# Side-chain swaps in a minibinder against L-isoleucine-4-hydroxylase

A lone tryptophan lies among the strands that form most of this site on L-isoleucine-4-hydroxylase from Pseudomonadota. A 78-residue minibinder was modelled against the site.

Target sequence: MTDIAILGDRLTKDHHYAIDIHQFRVKTQSGRESPTTSGIHQDGQDWIFMHFIHSHNTEPVISEVHATADEAPPLLHTALEYFLETLIINDKRLYHRASNVRQISPTNMAYRDLLLVTFRQLPEQQKS

Starting binder: MSIIDKLKEKYPVEIVGEFGDIPLAVHIKSAEALAELLGMEDIEVEIDPESATPWESEYLSPDIEKKSASAEITIKKR

All structures and effects were computational, with each variant judged from a predicted interface rather than by an assay. Each was built on and compared with the template, the best design up to that point.

The starting binder made backbone hydrogen bonds along two stretches of the target. Its last strand paired with the target's His15 to Lys27, while its second strand and the preceding loop paired with Thr86, Ile88 and Asn90.

## I64L/K67V

In the binder's last strand, Ile64 rested on the target's Val26, and Lys67 bonded through its backbone to Gln23. The swaps left predicted binding about the same, and the template stayed. Leu64 only grazed the target, while Val67 kept the backbone bond, which needs no particular side chain.

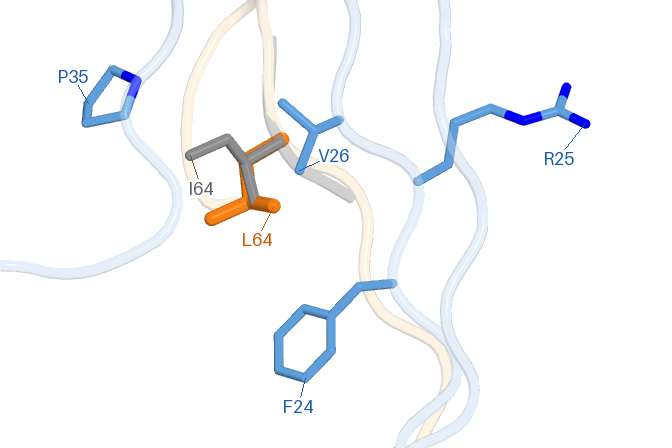
I64L beside target Phe24, Arg25, Val26 and Pro35, with the old side chain gray, the new one orange and target residues blue. Each close-up shows one of several predicted models, with close polar atoms joined by dashes; the text follows the consensus of the predictions, so the two can differ.

## I22K

Ile22, in a binder loop, lay against the target's Trp47. Lysine made no appreciable difference to predicted binding and was not kept. It merely brushed the target's Asn90, suggesting that the tryptophan contact was dispensable.

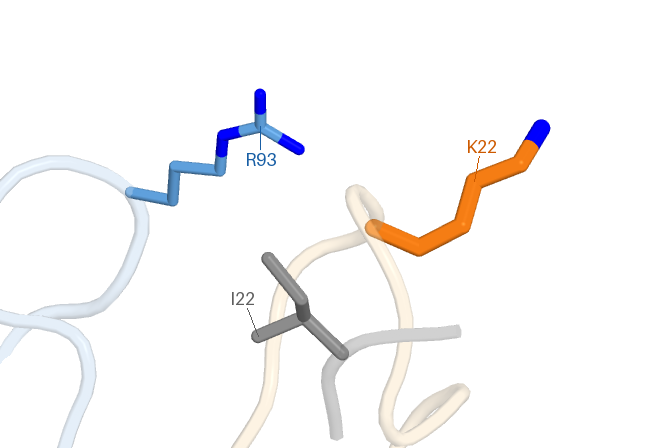
I22K near target Arg93, with the old binder laid onto the new pose.

## D63E/E65R

The binder's Asp63 formed a salt bridge with the target's Arg32 and a backbone bond with Lys27, while Glu65 paired with the backbone of Arg25. This variant was predicted to weaken binding greatly and was discarded. It could not be placed with confidence. Arginine may have been repelled by this basic patch, though lengthening the acid at 63 could also have contributed.

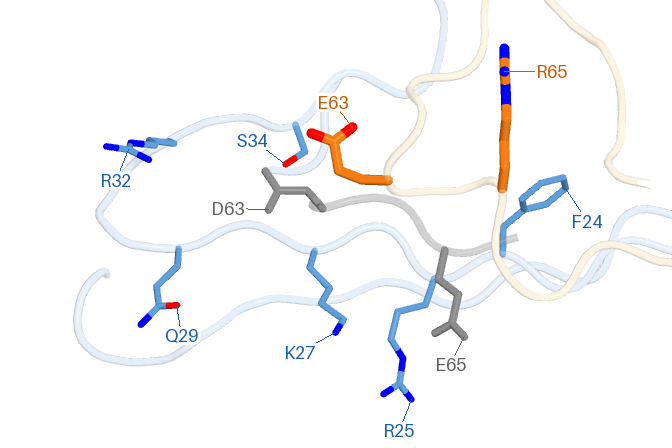
D63E/E65R with target Arg25, Lys27, Arg32 and Ser34.

## L37Y/K77F

Leu37, in the binder's second helix, touched the target's Thr2 and Ile6, and Lys77 hydrogen-bonded to the backbone of Asp9. Predicted binding held level, so the template stood. Tyr37 met the target's Asp3 and Phe77 skimmed His15. The contacts with Asp9 disappeared, apparently at little net cost.

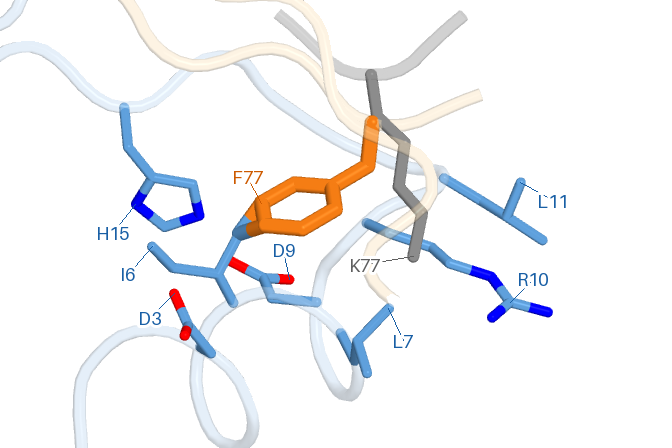
K77F with target Asp9, Arg10, Leu11 and His15.

## P23G/I64Y

The binder's loop residue Pro23 lightly touched the target's Arg10 and Trp47, and Ile64 sat on Val26. No clear change in binding was predicted, and neither swap was retained. Gly23 stayed peripheral, while Tyr64 spread across the target's Phe24, Val26 and Pro35. That surface seemed to accept a ring without rewarding it.

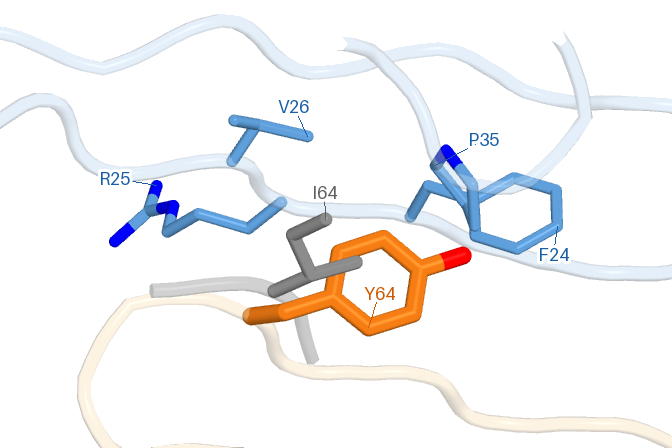
I64Y with target Phe24, Arg25, Val26 and Pro35.

## E14L

Glu14, in the binder's first strand, leaned on the target's Leu76. With leucine, predicted binding was essentially unchanged, as was the template. The contact persisted, perhaps because glutamate's carbon chain had already supplied what leucine could offer.

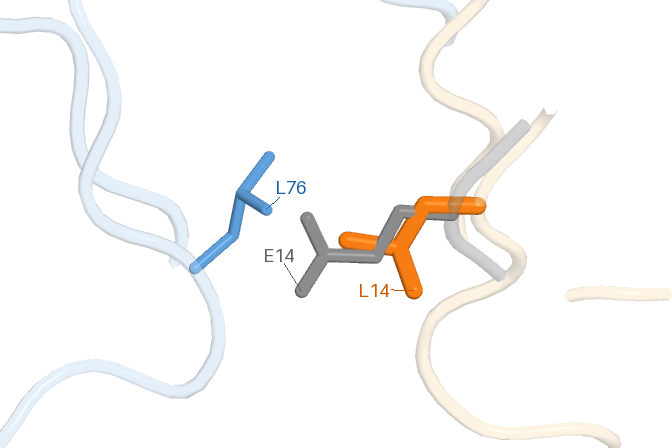
E14L beside target Leu76.

## E65K/E72Q

The binder's Glu65 paired with the backbone of the target's Arg25, and Glu72 lay against Leu122. Together the swaps were predicted to weaken binding, and they were dropped. The modelled placement was again unreliable. Both variants with a positive residue at 65 had now lost ground, suggesting repulsion from the target's Arg25 and Lys27, although neither isolated that swap.

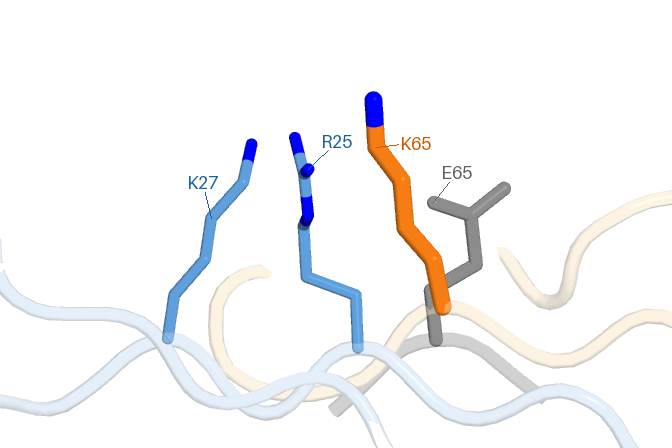
E65K with target Arg25 and Lys27.

## I22L

The binder's Ile22, resting on the target's Trp47, became its isomer leucine. The prediction showed similar binding, and isoleucine stayed. Leu22 only skirted the target's Asn90 and Arg93, again implying little need for the tryptophan.

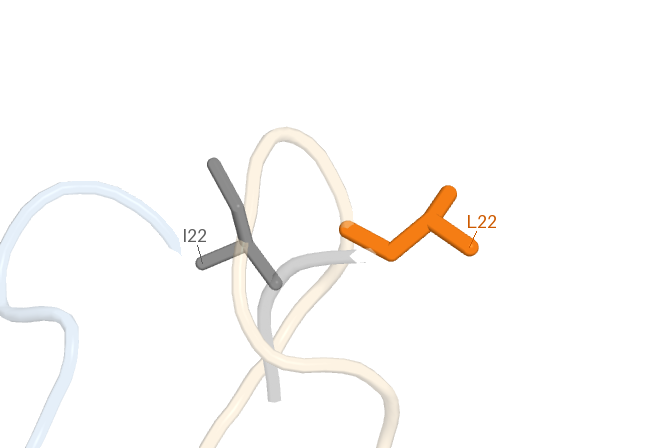
I22L, with the old binder laid onto the new pose and no target residue near enough to draw.

## A25G/E72V

Ala25, in the binder's second strand, made glancing contact with the target's Val65, Ile88, Ile89 and Leu94, while Glu72 rested on Leu122. The pair was predicted to strengthen binding greatly and became the template. Val72 kept the contact, and the binder's Val16 and His27 gained the target's Val65 and Leu76, respectively. Glycine may have let the strand settle, and valine suits both a strand and a leucine neighbor, but their contributions could not be separated.

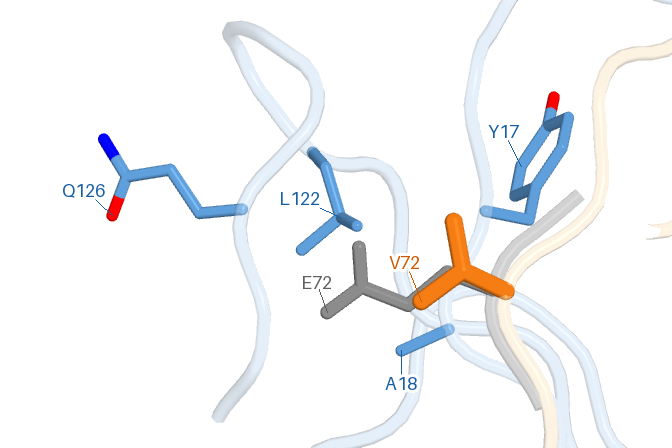
E72V with target Tyr17, Ala18, Leu122 and Gln126.

## I4M

Ile4, in the binder's first helix, scarcely reached the target's Ile6. Methionine was neutral for predicted binding and was not adopted. It packed against Ile6, but the binder's Val45 and Ile75 lost the target's Ile4, possibly cancelling any gain.

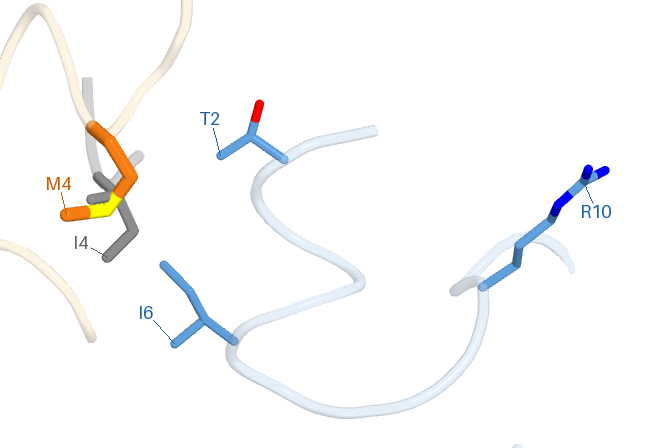
I4M with target Thr2, Ile6 and Arg10.

## I22K/G39E

The binder's Ile22 now just brushed the target's Arg10, and Gly39, in the second helix, had no steady partner. These swaps were predicted to strengthen binding, and both were carried forward. Lys22 lay against the target's Ile4, and the binder's Glu65 gained a salt bridge to Lys27. Glu39 made no lasting contact but may have steadied its helix. I22K alone had been neutral on the earlier template, so the cause remained uncertain.

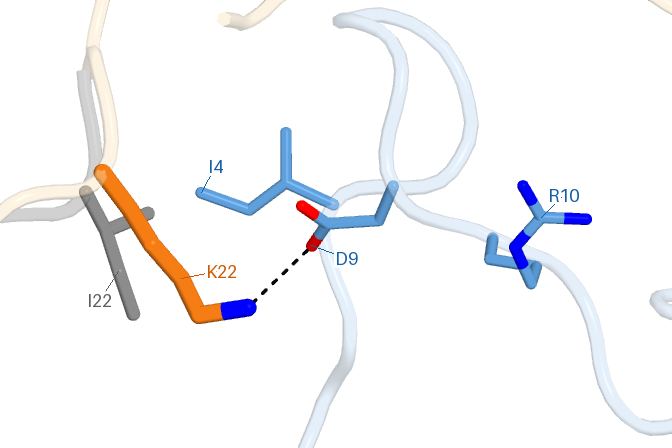
I22K with target Ile4, Asp9 and Arg10.

## L24N/A31V

The binder's loop residue Leu24 bonded to the backbone of the target's Asn90 and nestled against Asn90, Arg93 and Leu94. Ala31, in the second helix, touched Leu84. A large weakening of binding was predicted, and the template was retained. Yet Asn24 kept its neighbors and added a hydrogen bond to Asn90, while Val31 also reached the target's Phe83. The contacts did not explain the loss; burying a polar amide or crowding at 31 were possible causes.

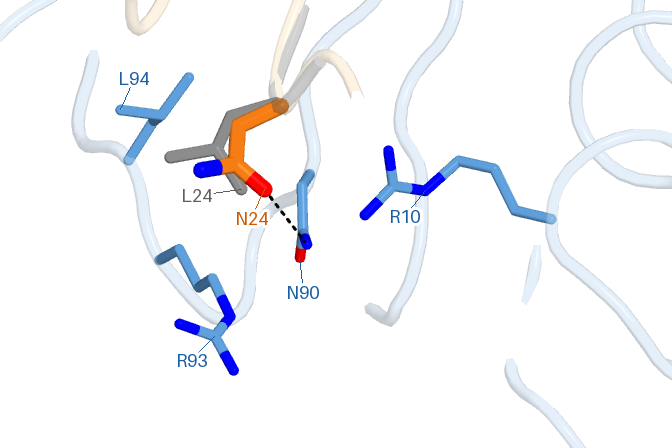
L24N with target Arg10, Asn90, Arg93 and Leu94.

## T74S

Thr74, in the binder's last strand, touched the target's Asp14 and hydrogen-bonded to His16. Serine left predicted binding much as it was and was not kept. It lost the hydrogen bond and most of the packing, so these probably contributed little.

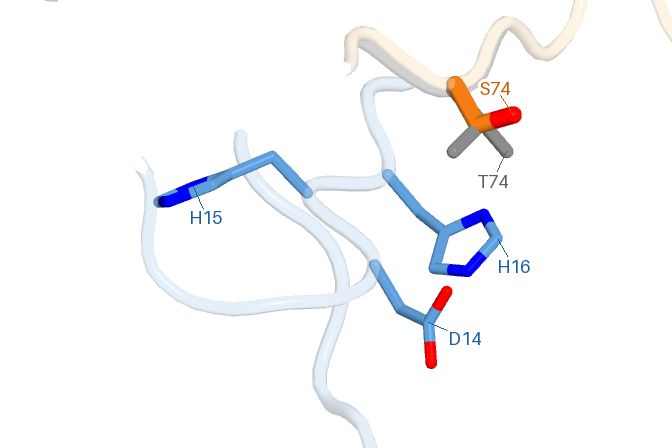
T74S with target Asp14, His15 and His16.

## H27A/T74I

His27, in the binder's second strand, lay on the target's Leu76 and Thr78 and hydrogen-bonded to Glu85, while Thr74 engaged Asp14 and His16. The variant was predicted to weaken binding sharply and was set aside. Ala27 lost the bond and barely reached the target, whereas Ile74 still touched both neighbors. Since serine had been tolerated at 74, removing the histidine was the likelier cause, though a penalty from isoleucine was not excluded.

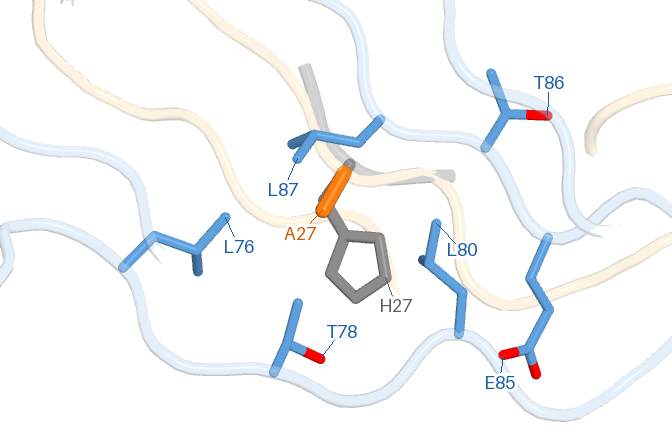
H27A with target Leu76, Thr78, Leu80 and Glu85.

## I4M/G25D

The binder's Ile4 had no steady target contact, and Gly25 lightly touched the target's Ile88, Ile89 and Leu94. Predicted binding weakened markedly, and neither swap survived. Met4 found no partner. Asp25 pressed on the target's Val65, which the binder's Val16 no longer touched, and the binder's Phe19 and Leu24 lost Arg93. As I4M had been neutral earlier, the probable culprit was a charged group forced into a tight hydrophobic space.

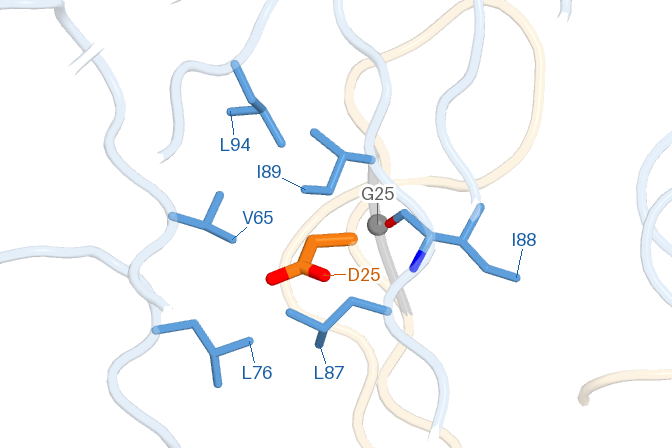
G25D with target Val65, Ile88, Ile89 and Leu94.

## L37F

The binder's Leu37 only just reached the target's Ile88. Phenylalanine was predicted to strengthen binding and entered the template. Its ring packed on the target's Leu7 and Ile88, while the binder's Val26 gained packing on Ile88 and Leu34 on His51. It plausibly filled a hydrophobic gap. Tyrosine had shown no such benefit, but it carried a hydroxyl and came with another swap on an earlier template.

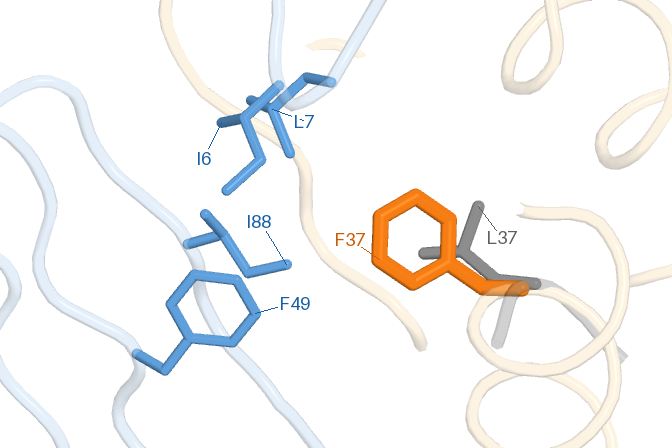
L37F with target Ile6, Leu7, Phe49 and Ile88.

## E41L

Glu41, in the same binder helix, grazed the target's Ile6. With leucine, binding was predicted to strengthen, and the swap was kept. Leu41 itself hardly touched the target's Ala5, so direct packing explained little. The binder's Lys22 gained a salt bridge to the target's Asp3, perhaps helped by the removal of a competing negative charge.

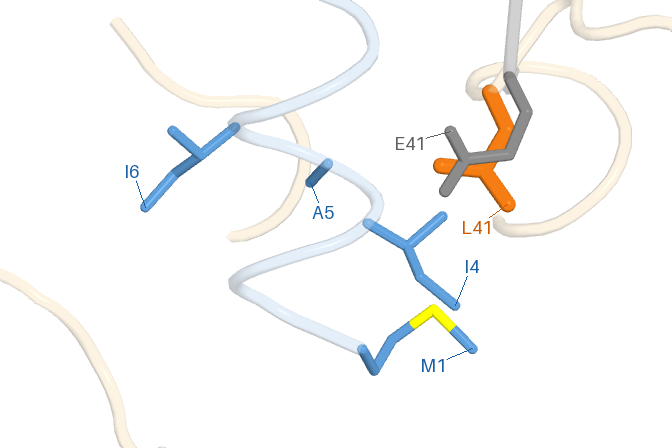
E41L with target Met1, Ile4, Ala5 and Ile6.

## P23L

The binder's Pro23 made only faint contact with the target's Trp47. Leucine brought no evident shift in predicted binding, and proline remained. Leu23 reached the target's Leu7, but as with the earlier glycine, the position appeared permissive.

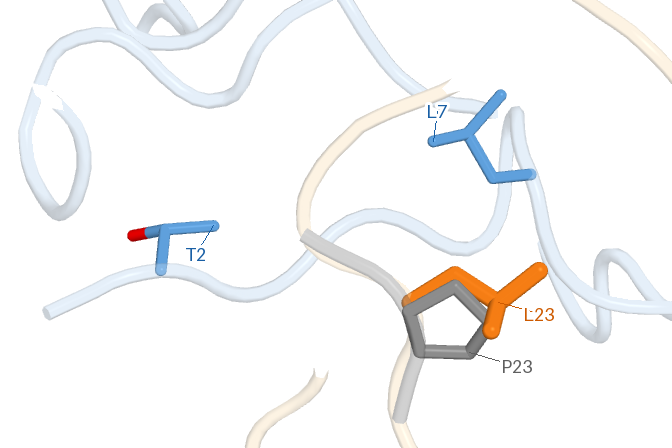
P23L with target Thr2 and Leu7.

## The resulting design and what the target wants

The best design carried I22K, A25G, L37F, G39E, E41L and E72V. It had a confidently modelled interface and was predicted to bind far more strongly than the starting binder.

Final binder: MSIIDKLKEKYPVEIVGEFGDKPLGVHIKSAEALAEFLEMLDIEVEIDPESATPWESEYLSPDIEKKSASAVITIKKR

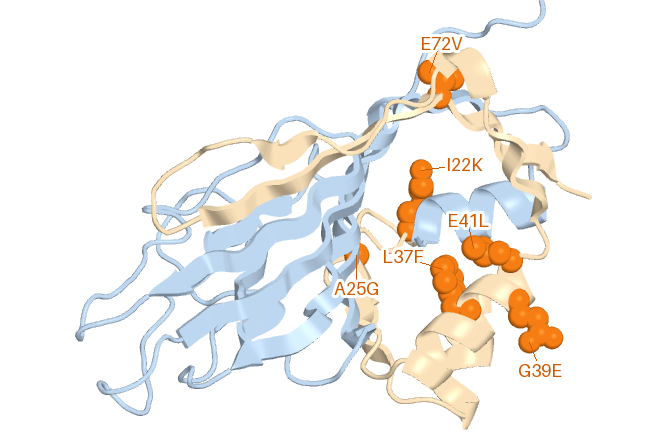
The final complex, with the target pale blue, the binder pale orange and side chains that differ from the start as orange spheres.

The predictions favored a binder that kept both runs of backbone pairing, through its residues 63 to 75 and 24 to 28. Around the shorter run, the preferred side chains were leucine at 24 against the target's Leu94, glycine at 25, histidine at 27 bonded to the target's Glu85, and alanine at 31 beside Leu84. Along the longer run, they were acids at 63 and 65, facing the target's Arg32 and Lys27, and valine at 72 on Leu122. All of these preferences were inferred from paired swaps.

Single swaps supported phenylalanine at 37 and leucine at 41 in the binder's second helix, although neither was among the firm contacts of the final model. Lysine at 22 supplied a salt bridge to the target's Asp3. Binder positions 4, 14, 23, 64 and 67 appeared tolerant, as did 74 toward serine.

The predictions argued against positive charge at binder position 65, a bulky or charged residue at 25, removal of His27, and a polar residue at 24 combined with added bulk at 31.